The target is a bacterial ParE-like toxin domain from a type II toxin-antitoxin system. The site spans strand and helix surfaces and nearby loops.

Target sequence: MRMFEIRSAKAVRKDLKKLSPEVLKNIKTVHFRNIRENPFQPDELGYAFKGMRSCHFSHKGTSYRIIYEIFEKDELIVIVMIGHREGFYEKLKRRLI

Starting nanobody: QVQLVETGGGLVQAGGSLRLSCAASGNISSLLYMGWFRQAPGKQRELVAAINKDGNPFYADSVKGRFTISRDNTKGSVYLQMNSLKPEDTAVYYCAASEDAGLGDAVDYWGRGTQVTVSS

The predicted pose of the binder on its target:
Amino acid sequence: MRMFEIRSAKAVRKDLKKLSPEVLKNIKTVHFRNIRENPFQPDELGYAFKGMRSCHFSHKGTSYRIIYEIFEKDELIVIVMIGHREGFYEKLKRRLI
Amino acid sequence: QVQLVETGGGLVQAGGSLRLSCAASGNISSLLYMGWFRQAPGKQRELVAAINKDGNPFYADSVKGRFTISRDNTKGSVYLQMNSLKPEDTAVYYCAASEDAGLGDAVDYWGRGTQVTVSS
Repeated sequence: MRMFEIRSAKAVRKDLKKLSPEVLKNIKTVHFRNIRENPFQPDELGYAFKGMRSCHFSHKGTSYRIIYEIFEKDELIVIVMIGHREGFYEKLKRRLI
Repeated sequence: QVQLVETGGGLVQAGGSLRLSCAASGNISSLLYMGWFRQAPGKQRELVAAINKDGNPFYADSVKGRFTISRDNTKGSVYLQMNSLKPEDTAVYYCAASEDAGLGDAVDYWGRGTQVTVSS
């Protein structure tokens, strides 16, 4: 099994502070593990965000997205952004450029 | 530590082309993103283009279709091909690099800058 290191981009710290402790625990115990174990399973974002992937989940009626990049030669996954579905892609664009 | 050195700036007529180069030295394998910012007199510094380690580029709207960014990970170099230059492209251009995702929030390393002047 290929072992990828997961890191969070510095800007993700602000994303995590906006999450409830319950959602944060769910991300750390379930979703980061799923990403590490099957990093290529989620579809790539297209066009303006080529090379990025989106993991989607719901928690108590709220939809969340985790955007990450895979640097395969470095065996590294970098979490780029975590947030709600609405306005997500405009925020992602601002974070990249 | 990483050092960035720009070359290729200069004076060019409107409609002309220039190619900027930036050479990184030091721990270049740690650089996930490289790119170019510019600052015109009296304006804030703005991102022009970025490219990640896999070669996926990102451009400011004002330069799309005219500028092309590329990267050579073996040399630790990033390039900006600037075509169809306009007087409003006149600025000091800065190479930038980050060990993090993207150049939008924080840049870890800056070059000294190179002047680009586009005459009408």

Numbering is sequential along each chain. All structures and effects here are computed, not measured. The starting design, our first lead, meets target Glu69, Phe71, Asp74 and Leu76 through CDR1 and CDR2, while CDR3 reaches target Lys10, Arg95 and Leu96.

## Y33H and G104M

Together, these mutations are predicted to be neutral. In CDR1, His33 keeps tyrosine's hydrogen bond to target Glu69 but loses the packing. In CDR3, Met104 trades glycine's backbone bond to target Arg95 for nonpolar contact with Leu96 and Ile97. Gains and losses may cancel.

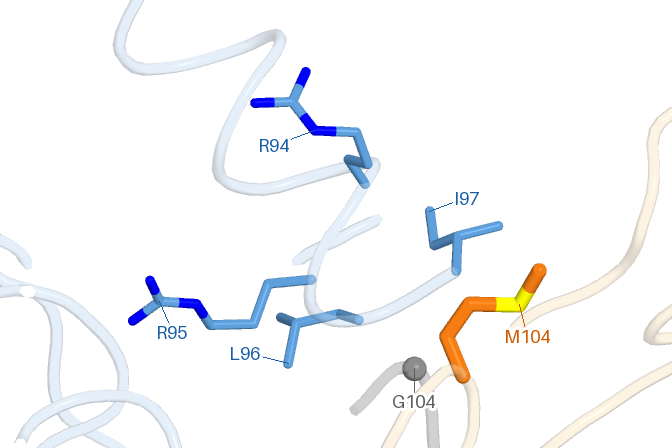
G104M near target Arg95, Leu96 and Ile97, with the old side chain gray, the new one orange and target residues blue. The close-ups each come from a single predicted structure, whose polar contacts are dashed; the description keeps to bonds found in a majority of the models.

## G102N

G102N is predicted to weaken binding. This CDR3 position only grazes the target with either residue, but neighboring Leu103 loses its backbone hydrogen bond to target Leu96. The loop may depend on glycine's flexibility.

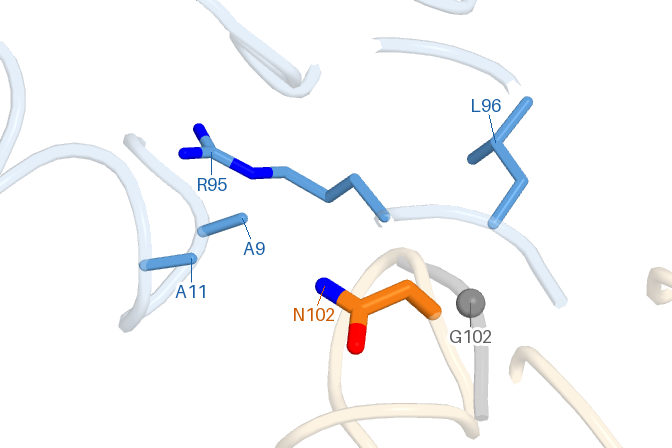
G102N near target Ala9, Arg95 and Leu96.

## F58Y

The predicted effect of F58Y is negligible. Either CDR2 ring rests against target Leu96 and Ile97, and the added hydroxyl finds no partner.

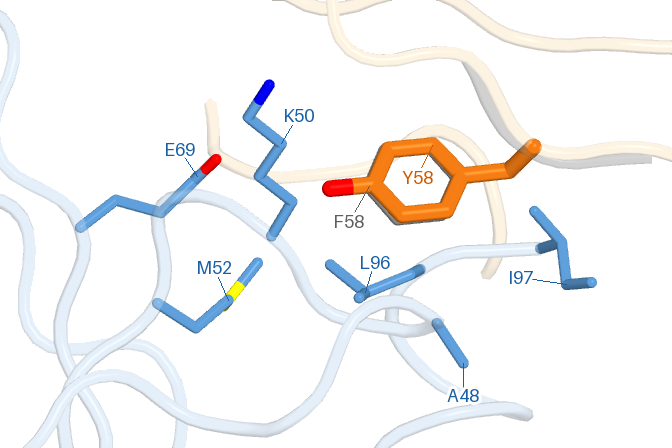
F58Y near target Leu96 and Ile97.

## N56L

N56L leaves predicted binding about the same. Leucine still lies against target Lys50 but cannot make asparagine's hydrogen bond to its backbone, suggesting that this CDR2 bond is dispensable.

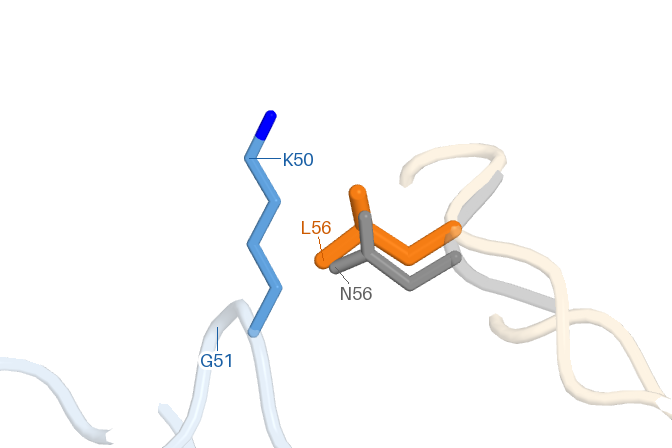
N56L near target Lys50 and Gly51.

## D54N

The D54N mutant is predicted to bind more tightly and becomes the current lead. In CDR2, Asp54 only brushed target Ile70 and Phe71, whereas Asn54 hydrogen-bonds to the Ile70 backbone and contacts Phe71. An amide can donate a hydrogen bond, unlike a carboxylate, and removing negative charge may suit a patch bordered by target Glu69 and Asp74.

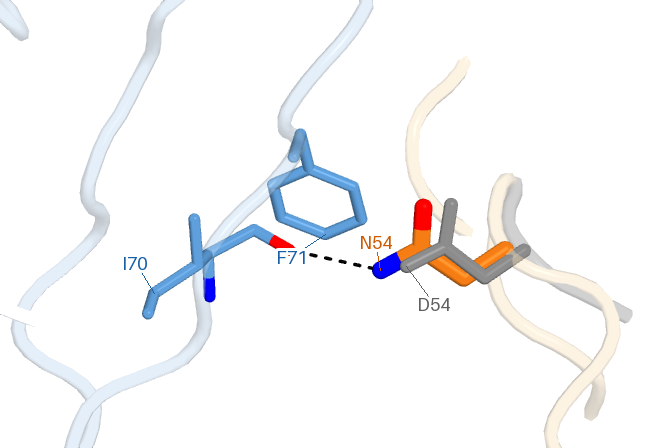
D54N near target Ile70 and Phe71.

## L32W and D108W

This pair is predicted to be strongly deleterious. In the current lead, CDR1 Leu32 sits against target Phe71 and Leu76, and CDR3 Asp108 forms a salt bridge with target Lys10. The mutant cannot be placed reliably, so added bulk and lost charge are both possible causes.

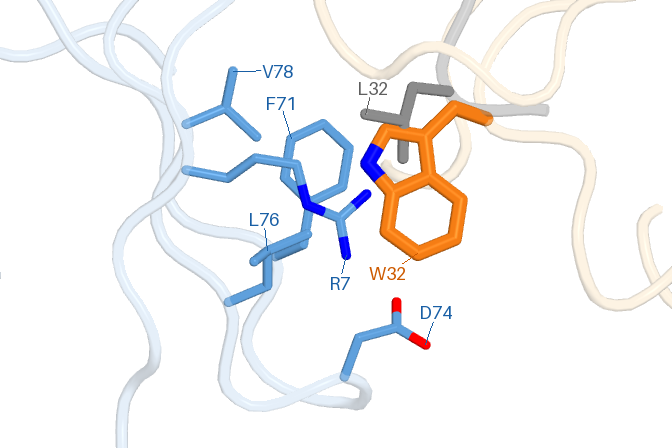
L32W near target Phe71, Asp74 and Leu76.

## Y59L

Y59L is predicted to be neutral. Both side chains at this CDR2 position merely skim target Ile97, so the ring seems to contribute little.

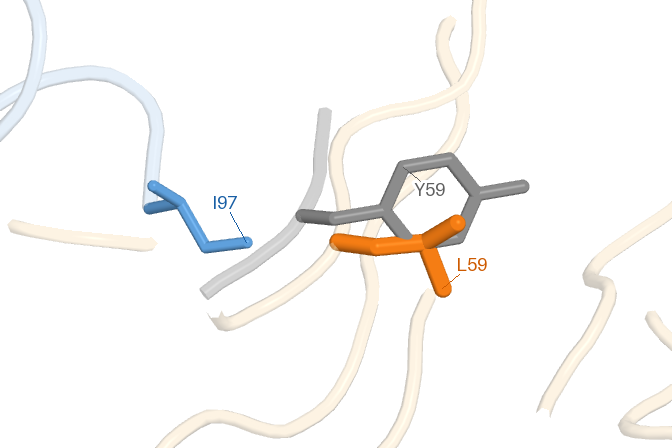
Y59L near target Ile97.

## A101S and G104R

These CDR3 mutations are predicted to strengthen binding, and both join D54N in the current lead. Where alanine made little contact, Ser101 hydrogen-bonds to target Glu69 and touches Val78. Arg104 gives up glycine's backbone bond to target Arg95, but lies along Arg94 and Ile97 and hydrogen-bonds to their backbones.

The new contacts apparently outweigh the like charge of target Arg94 and the loss of binder Asp105's salt bridge and Leu103's backbone bond. Neither mutation can be credited separately.

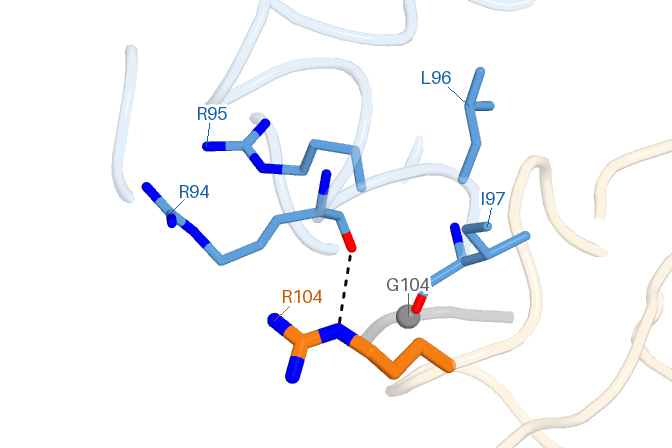
G104R near target Arg94, Arg95 and Ile97.

## L32Q

L32Q is predicted to weaken binding greatly. Glutamine still reaches target Phe71 but loses Leu76, and binder Lys53 packs less closely with target Asp74. A polar amide probably replaces leucine poorly on this hydrophobic patch.

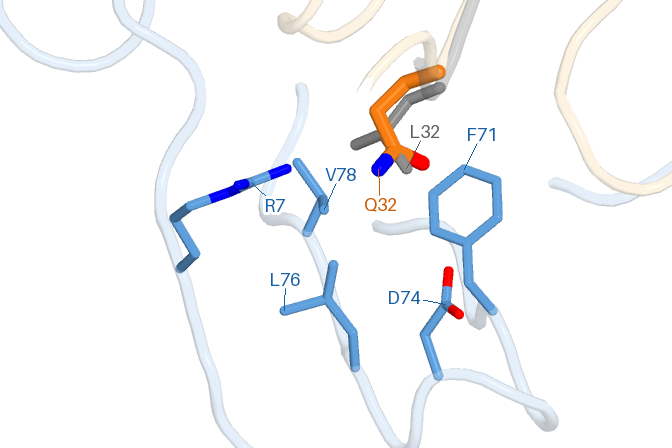
L32Q near target Phe71 and Leu76.

## Y33F and N54D

The predicted effect of this pair is strongly negative, with no dependable model of the complex. Phe33 lacks the hydroxyl that tyrosine offers target Glu69, and Asp54 removes the amide that bonded to target Ile70. Since the starting design tolerated Asp54, the missing hydroxyl is a suspect, though it is not tested alone.

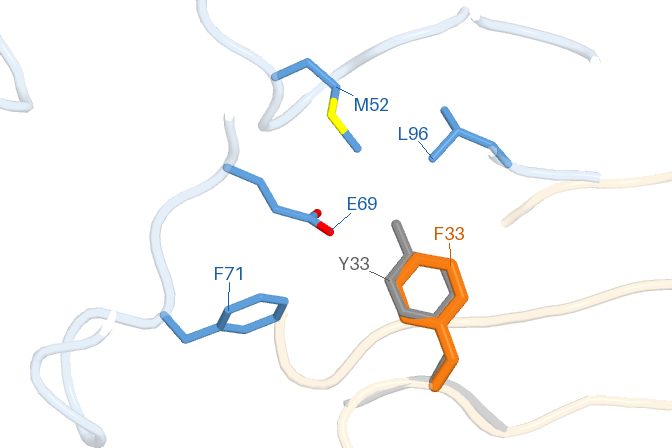
Y33F, laid onto the earlier design's pose, near target Glu69 and Phe71.

## S29H and K53F

This mutant is predicted to bind far more weakly. CDR2 Phe53 keeps lysine's contact with target Phe71 but cannot form its salt bridge with Asp74. CDR1 Ser29 only grazed that aspartate, and histidine makes no consistent contact. The lost charge pair is the likelier cause.

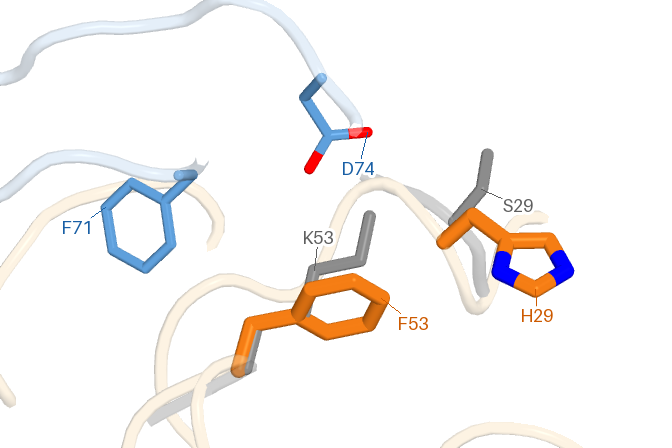
K53F and S29H, with target Phe71 and Asp74.

## L32I and L103R

Together, these are predicted to weaken binding sharply. Ile32 retains target Phe71 but loses Leu76, perhaps because it branches closer to the backbone. CDR3 Arg103 gains packing with target Leu96, which leucine scarcely reached, but brings positive charge to a basic region. Binder Asp61 also loses its salt bridge with target Lys93. Either mutation could be responsible.

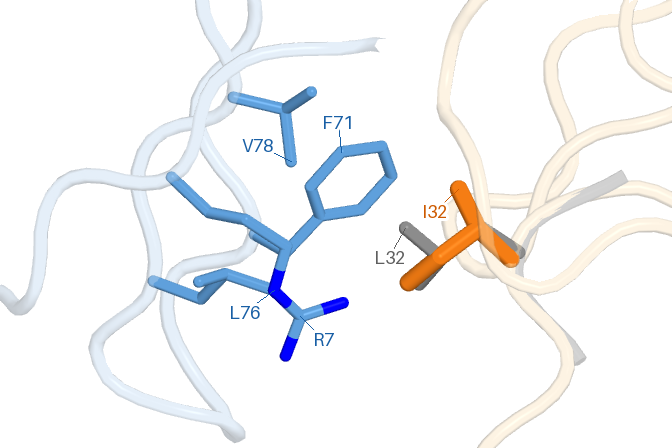
L32I near target Phe71 and Leu76.

## D100G

D100G is predicted to be deleterious. CDR3 Asp100 contacted target Ala9 and hydrogen-bonded to the Lys10 backbone, and glycine does neither. Binder Asp105 picks up a bond to that backbone, but Ser101 leaves target Glu69 and Val78, suggesting that Asp100 helps position the loop.

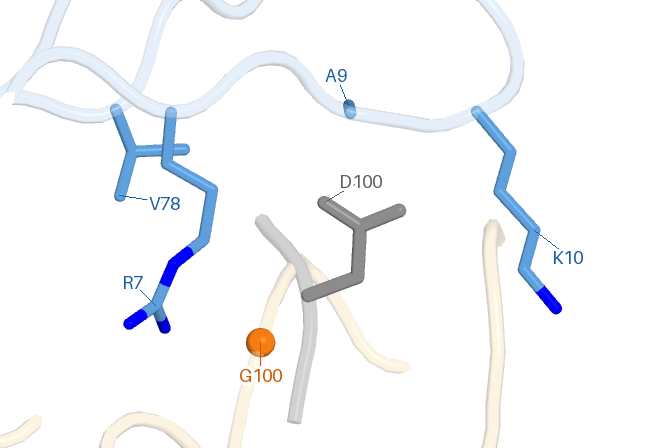
D100G near target Ala9 and Lys10.

## K53R and D100Y

The predicted effect here is large and negative. Arg53 preserves the salt bridge to target Asp74, but Tyr100 abandons target Ala9 and Lys10 for Arg7. The nanobody shifts, and its Tyr33 loses target Glu69. The bulky ring may drive this movement, although the two effects are not separated.

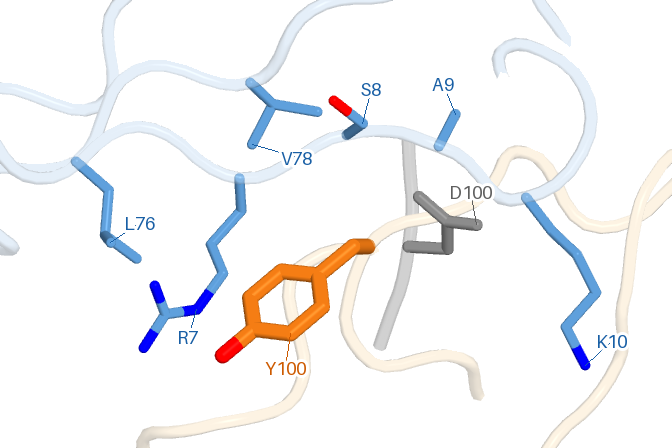
D100Y near target Arg7, Ala9 and Lys10.

## K53R and Y59H

This combination is predicted to weaken binding. Arg53 again pairs with target Asp74 and touches Phe71, while His59 loses a marginal contact with target Ile97. Nearby, binder Phe58 parts from target Leu96 and binder Asp61 from target Lys93. Those losses also occurred in a neutral mutant, so the contacts leave the cause unclear.

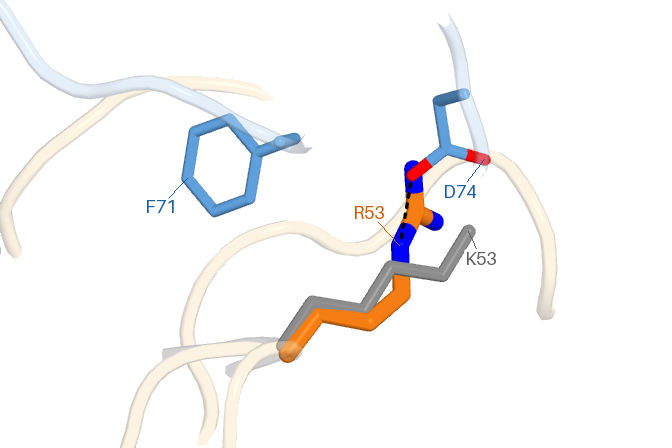
K53R near target Phe71 and Asp74.

## S29H

Alone, S29H is predicted to be neutral. Serine's glancing contact with target Asp74 disappears at little apparent cost, which points to K53F as the main liability in their earlier pairing.

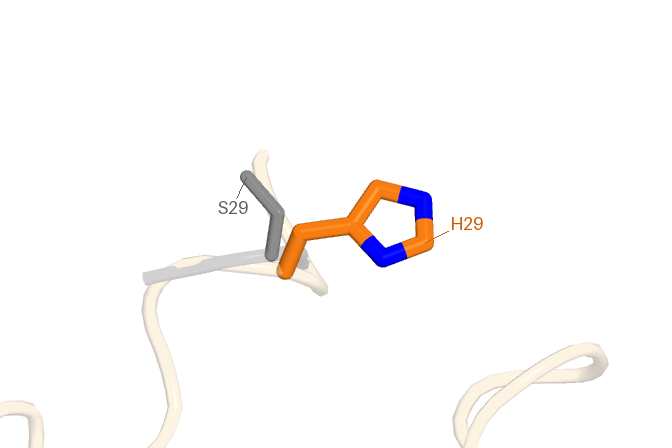
S29H, with no target residue close enough to be drawn.

## L32W and S101V

Predicted binding is much weaker for this mutant. Trp32 keeps target Phe71 and Leu76 and adds Asp74, possibly crowding binder Lys53, which loses its packing there. Val101 spreads across target Ala9, Val78 and Val80 but lacks serine's hydrogen bond to Glu69. Either mutation may be at fault, but extra nonpolar contact does not compensate.

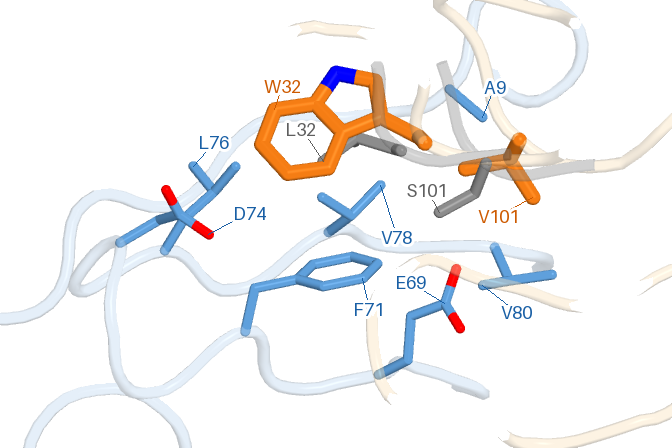
S101V and L32W near target Glu69, Phe71, Leu76 and Val78.

## The final design

The best design carries D54N, A101S and G104R. It is predicted to bind far more tightly than the start, with a confidently modelled interface.

Final sequence: QVQLVETGGGLVQAGGSLRLSCAASGNISSLLYMGWFRQAPGKQRELVAAINKNGNPFYADSVKGRFTISRDNTKGSVYLQMNSLKPEDTAVYYCAASEDSGLRDAVDYWGRGTQVTVSS

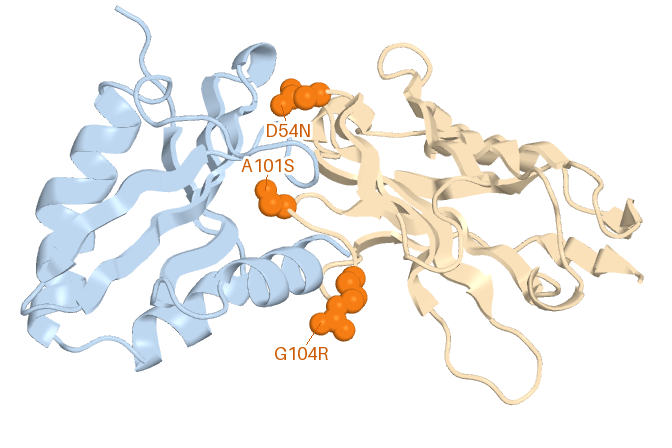
The final complex, with the target pale blue, the binder pale orange and side chains that differ from the start as orange spheres.

## What the target wants

The predictions favor a hydrophobic contact surrounded by well-placed polar groups. Binder Leu32 covers target Phe71 and Leu76, and every mutant replacing it fares much worse, although only glutamine is tested alone. Target Glu69 accepts hydrogen bonds from binder Tyr33, Asn52 and Ser101. Target Asp74 pairs with a positive side chain at binder position 53, with lysine the best supported, and a neutral amide at 54 suits the target's Ile70 backbone.

In CDR3, the predictions favor Asp100 against target Ala9 and Lys10, glycine at 102, and Ser101 combined with Arg104, which reaches the backbone of target Arg94 and Ile97. Binder positions 29, 56, 58 and 59 each tolerate a substitution without gain.

The changes to avoid are polarity or probably extra bulk at binder position 32, loss of charge at 53, and replacement of Asp100 or Gly102. Removing hydrogen-bond donors from around target Glu69 also looks risky.